Nanobody design against a Lachnospiraceae macro domain protein

The site on this macro domain-containing protein, from unclassified Lachnospiraceae, posed a mixed chemical problem. Hydrophobic helix and strand residues lay among lysines and glutamates, so a binder had to cover nonpolar surface without stranding charges. All structures and effects here came from computational prediction, and none was confirmed by experiment.

Target: MVFTEVQEDLFQLPEDYYLAQCISSDFAFTSNTSQAFDKKYGTRSELKRRSMAGMSTAGTYPTVIQTDREPGDGQVFNLVTKEHYYGTTSYETLQQCLALMKERVINQRIEKLAMPQIGCDQDQLEWLKVSTLILKTFADVKNLEIMVCLP

Starting nanobody: QVQLQESGGGLVQAGGSLRLSCAASGHTEDILLMGWFRQAPGKEREFVGAILWISGSTSYADSVKDRFTISRDNAKNTVYLEMNNLKPEDTAVYYCAAWTFDSDDDFWDEDDGYWGQGTQVTVSS

The predicted pose of the binder on its target:
Amino acid sequence: MVFTEVQEDLFQLPEDYYLAQCISSDFAFTSNTSQAFDKKYGTRSELKRRSMAGMSTAGTYPTVIQTDREPGDGQVFNLVTKEHYYGTTSYETLQQCLALMKERVINQRIEKLAMPQIGCDQDQLEWLKVSTLILKTFADVKNLEIMVCLP
Amino acid sequence: QVQLQESGGGLVQAGGSLRLSCAASGHTEDILLMGWFRQAPGKEREFVGAILWISGSTSYADSVKDRFTISRDNAKNTVYLEMNNLKPEDTAVYYCAAWTFDSDDDFWDEDDGYWGQGTQVTVSS
Repeated sequence: MVFTEVQEDLFQLPEDYYLAQCISSDFAFTSNTSQAFDKKYGTRSELKRRSMAGMSTAGTYPTVIQTDREPGDGQVFNLVTKEHYYGTTSYETLQQCLALMKERVINQRIEKLAMPQIGCDQDQLEWLKVSTLILKTFADVKNLEIMVCLP
Repeated sequence: QVQLQESGGGLVQAGGSLRLSCAASGHTEDILLMGWFRQAPGKEREFVGAILWISGSTSYADSVKDRFTISRDNAKNTVYLEMNNLKPEDTAVYYCAAWTFDSDDDFWDEDDGYWGQGTQVTVSS
């Protein structure tokens, strides 16, 4: 596994990158990061549409939902770490979401994963602790590059 | 199995600078995170700062953020604490600590880390 932290724009990365973010199961999208995902990819609209169609587990966390970067590609991981946008996320809940994402990464043979400093904006988790959770979770995943895009 | 050895402590006048070193040996490829802690007489051990081994990202306690800098030398398996503008309240035993991929999920937990024996820093007024 390769792990890098870089000054890059997450939303300008090549098409072969899967992206990850944290959200609440109410799909409020109140953080700068989640609003940027919605502006670029329509993520909130896609999640709300699926919820109204009974295709998602609204109100359920921890869980992971894949949405699109391009139509049909499923290249956005949405880590659902809390129920309400105003709630709190724990390191344990984030770890559970990371474990679920890891299963998807292995099963789909994903090689390039990128994310912001997840858990550190609205949830105010400490980045060094979050990054150690990421490293431990994905340590045994072969042929994986993880890129953290710094603000 | 990681062993840590601190060095570089000593006596320094207020406003002075000091550089601590922590050399890691053993299974150093297992290291995720290294950090510095300190304990003044009669007080609990407190966090000073930490560095993510693979990327070099750092975090600091608010009390030292603008005065202390953590760096690493991968070739020597060594982490440094550069302390500037030292104050008498910085007087403490400074401990180096490391957490590995095998550590429990309770990160920063004293029971899960490997610890050096500490080095004394004394700042005179």

Numbering runs sequentially along each chain, without an antibody scheme. Every replacement was made in the nanobody, on the best design so far (the parent).

The first design combined A50T and S57W in CDR2 with S103Q and F107L in CDR3. A50 had grazed target L128, S57 had hydrogen-bonded to E5, the S103 backbone to K136, and F107 had rested on T132 and L133. With these replacements, the target was predicted to be held far more weakly. No reliable pose emerged, leaving the cause open.

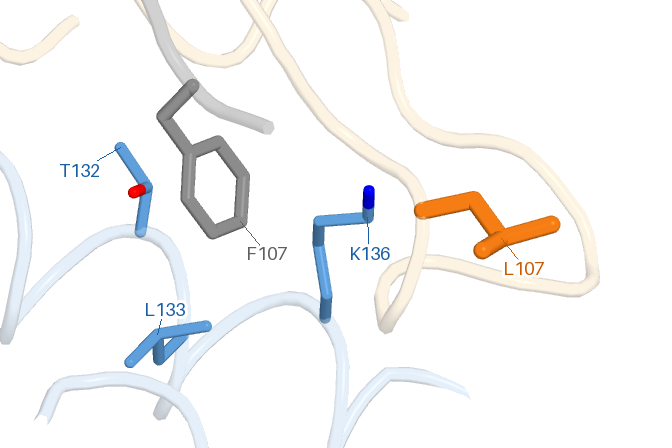
F107L overlaid on the parent's pose near target T132, L133 and K136, with the old side chain gray, the new orange and target residues blue. Dashes in these pictures mark polar contacts in a single prediction; some don't hold up in repeat predictions, and the text doesn't count them.

L32F and L33I in CDR1 came with I54V and F107K. L32 had touched target T132, L135 and K136, L33 had met L128, I54 F3 and L135, and F107 T132 and L133. Estimated affinity was far below the parent's. The complex could not be modelled confidently, though lysine plausibly suited the nonpolar spot at 107 poorly.

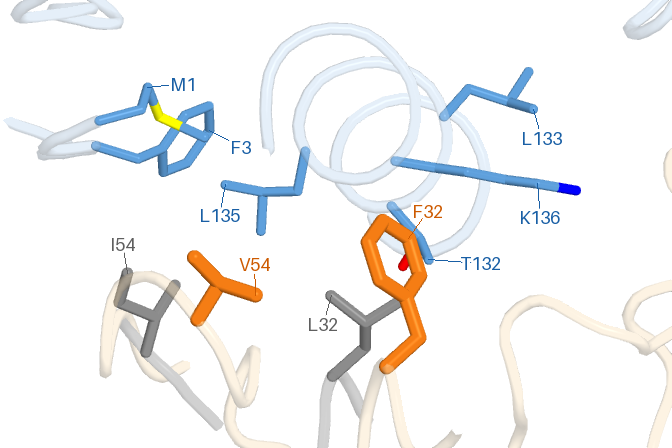
L32F and I54V near target F3, T132, L135 and K136.

T58L and D105Q replaced a threonine that brushed target L128 and an aspartate that hydrogen-bonded to Q95 and formed a salt bridge with K136. The nanobody was now predicted to bind less readily. L58 found no steady partner, Q105 made only a backbone hydrogen bond to K136, and F107 lost L133. Losing the charge pair may have contributed.

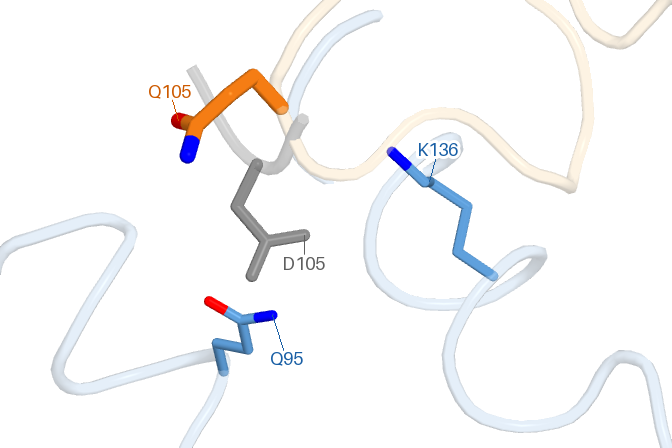
D105Q near target Q95 and K136.

The next design carried I54V, S57R, D105T and W108Y. I54 had covered target F3 and L135, S57 had bonded to E5, D105 to Q95 and K136, and W108 had lain against L128 and K129. The target was expected to be held about as tightly. R57 formed a salt bridge with E5 and reached W127 and L128, while V54 and T105 barely met the target and Y108 kept only K129. Gains and losses probably cancelled, and the parent stayed.

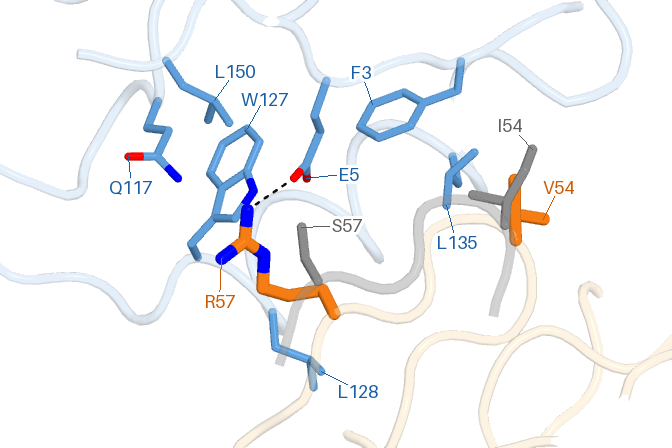
S57R and I54V near target F3, E5, W127, L128 and L135.

F101Y and D102S altered CDR3, where F101 had sat against target L135, K136 and A139, and D102 had lacked a steady contact. Affinity was estimated to be higher than the parent's, and both were carried forward. Y101 kept the same partners and S102 gained none, so the contacts did not explain the improvement.

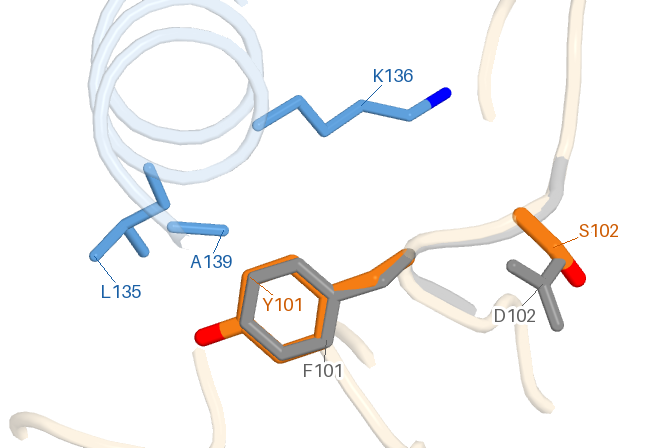
F101Y and D102S near target L135, K136 and A139.

S59L, T100L, D105T and W108F followed. In the new parent, S59 had touched target L128, T100 had skimmed K136, D105 had no stable partner, and W108 had leaned on K129. The nanobody was predicted to bind more readily, and all four were kept. L59 spread across E126, L128 and K129, and T105 met Q95, while L100 and F108 made little or no contact. The leucine at 59 may have helped by covering more nonpolar surface.

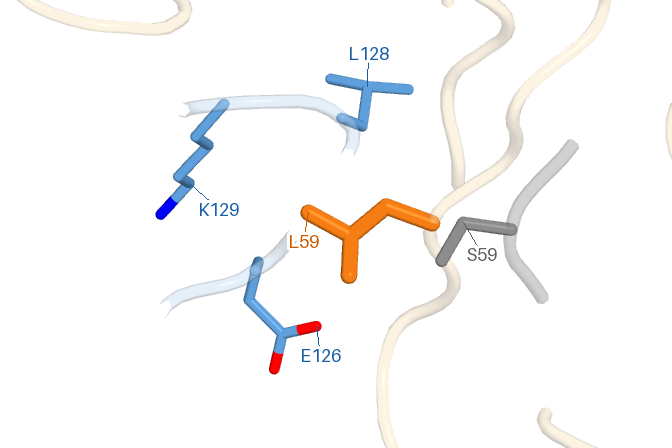
S59L near target E126, L128 and K129.

I51E, L59Y, Y101L and T105A were tried together. I51 had grazed target L128, L59 had spanned E126, L128 and K129, Y101 had covered L135 and A139, and T105 had met Q95. The modelled hold on the target became much weaker. Y59 shifted to E5, W127 and L128, L101 traded L135 for K136, and E51 and A105 made little or no contact. I54 also lost F3, and F107 lost Y91, suggesting that the larger ring or the new charge had disturbed the fit.

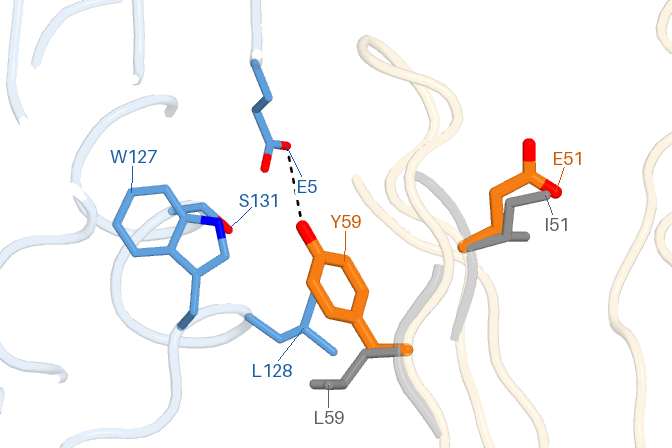
L59Y and I51E near target E5, W127, L128 and S131, with the parent overlaid on the new pose.

Of the residues changed by M34V, S57T, W99Y and G113A, only S57 had reached the target, lightly, at W127 and L128. Estimated affinity exceeded the parent's, and this design took its place. T57 hydrogen-bonded to E5 and settled against W127 and L128, while the other three stayed off the target. Threonine's hydroxyl and methyl likely suited this mixed patch, although indirect effects of the others remained possible.

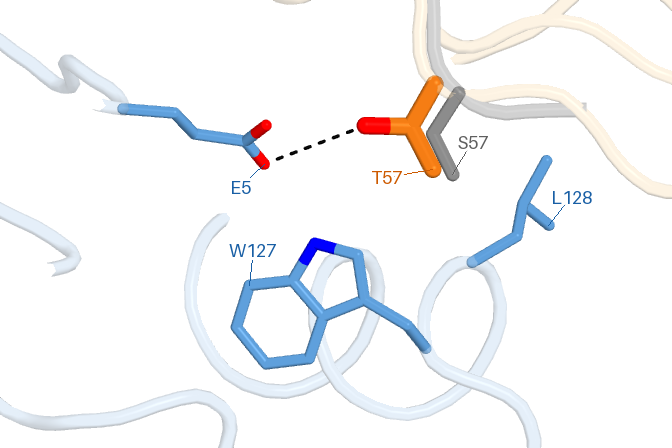
S57T near target E5, W127 and L128.

I51L and Y101I replaced an isoleucine at the fringe of target L128 and a tyrosine that covered L135 and A139, with a backbone hydrogen bond to K136. Binding was predicted to occur less readily. L51 stayed marginal and I101 kept those partners, but L52 lost L128 and S55 lost F3. A change in shape at either position may have nudged CDR2.

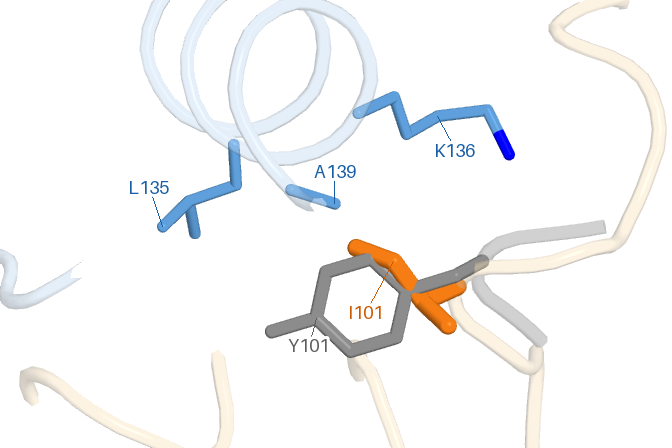
Y101I near target L135, K136 and A139.

L32P and L59F changed leucines that had rested on target L135 and K136, and on E126 and L128, respectively. The target was expected to be held far more loosely. No dependable pose was found. Proline could have distorted CDR1, or a ring at 59 could have been too bulky, as suspected for tyrosine.

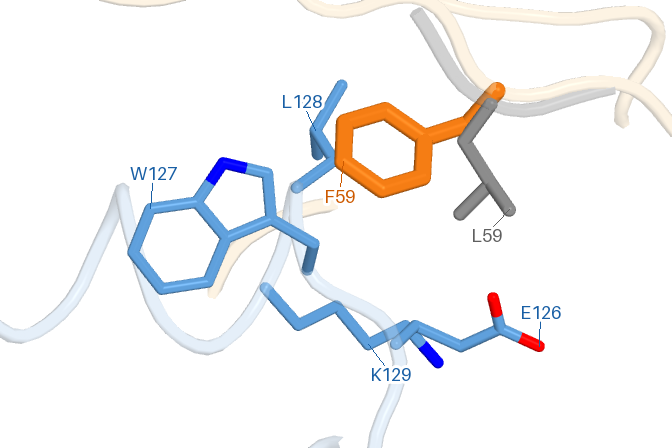
L59F overlaid on the parent's pose near target E126, L128 and K129.

F107L and F108D removed two CDR3 rings. F107 had nestled among target Y91, K129, T132 and L133, whereas F108 had only brushed L128 and K129. Estimated affinity fell far below the parent's. Neither new residue held a steady contact, and Y101 lost its backbone bond to K136. Leucine probably could not fill the ring's space, and aspartate gained no salt bridge with K129.

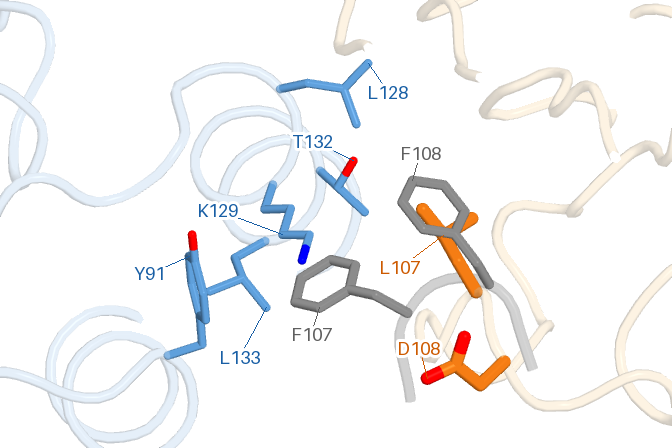
F107L and F108D near target Y91, L128, K129, T132 and L133.

S55N was paired with Y101E. S55 had touched target F3, and Y101 had engaged L135, K136 and A139. The nanobody was predicted to bind much less readily. Its placement was uncertain, but a carboxylate would plausibly be costly against L135 and A139, even with a lysine nearby.

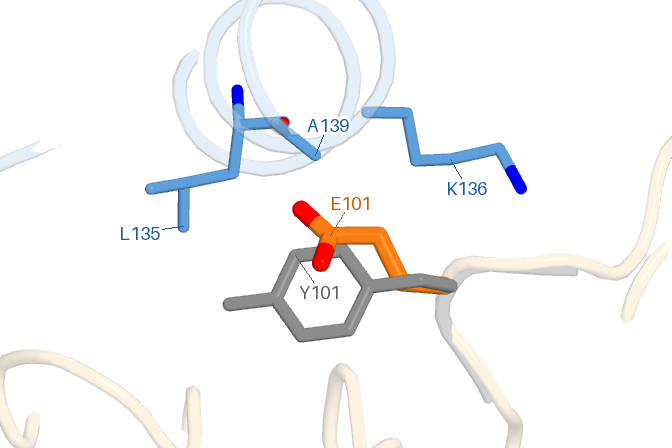
Y101E overlaid on the parent's pose near target L135, K136 and A139.

Another design joined W53R, T57R, L59S and Y99W. W53 and Y99 had no steady partners, T57 had engaged target E5, W127 and L128, and L59 had covered E126 and L128. The computed hold on the target weakened. R53 and W99 stayed clear of it, and R57 again formed a salt bridge with E5, but S59 kept only L128 and I54 lost L135. The charge pair apparently did not offset the reduced packing.

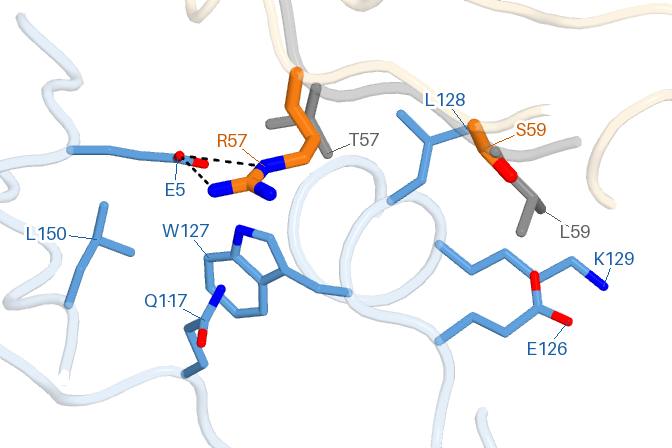
T57R and L59S near target E5, E126, W127 and L128.

T58I came with S102N, S103G and F108I. T58 had lightly touched target L128, S102 K136, and F108 L128 and K129, while the S103 backbone had bonded to K136. Affinity was estimated to be far lower than the parent's. No trustworthy pose resulted, though glycine or the loss of a ring might have loosened CDR3.

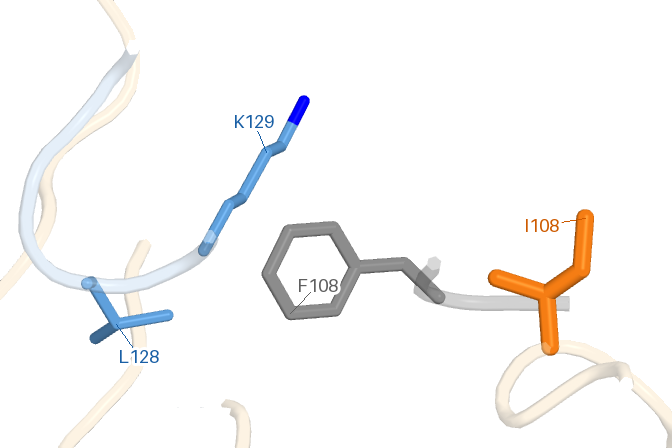
F108I overlaid on the parent's pose near target L128 and K129.

S55N and T58R replaced the serine against target F3 and the threonine skimming L128. Predicted binding came far less readily. N55 only grazed F3 and E5, R58 remained marginal, T57 lost its bond to E5, and Y101 lost A139. The larger side chains may have displaced CDR2 from the strands.

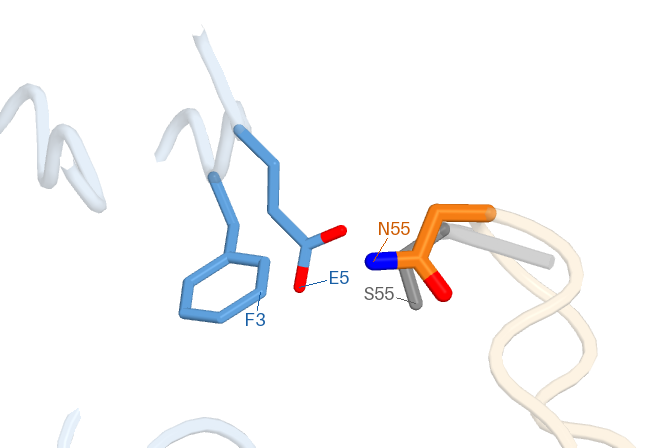
S55N near target F3 and E5.

The best design overall carried M34V, S57T, S59L, W99Y, T100L, F101Y, D102S, D105T, W108F and G113A. It had a confidently modelled interface and was predicted to bind far better than the start.

Final nanobody: QVQLQESGGGLVQAGGSLRLSCAASGHTEDILLVGWFRQAPGKEREFVGAILWISGTTLYADSVKDRFTISRDNAKNTVYLEMNNLKPEDTAVYYCAAYLYSSDTDFFDEDDAYWGQGTQVTVSS

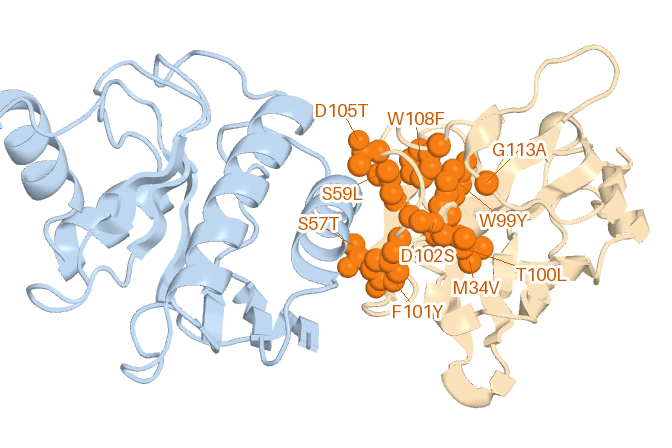
The final complex, with the target pale blue, the nanobody pale orange and side chains differing from the start shown as orange spheres.

The predictions favored nonpolar coverage of the target's helical face, supported by hydrogen bonds. On the nanobody, that meant phenylalanine at 107 against target Y91, K129, T132 and L133, tyrosine at 101 over L135 and A139, and leucine at 59 on E126 and L128. Aliphatic residues at 32, 52 and 54 surrounded target L135. Threonine suited 57, bonding to E5 beside W127 and L128, while the backbone at 101 and 103 held K136. A small serine at 55, threonine at 105 and an aromatic residue at 108 completed the favored set.

Since replacements always came in groups, the warnings were inferences. The predictions disfavored designs with a ring at 59, a nonaromatic residue at 101, 107 or 108, or a larger side chain at 55 or 58. Designs that added a salt bridge to target E5 never surpassed their parents.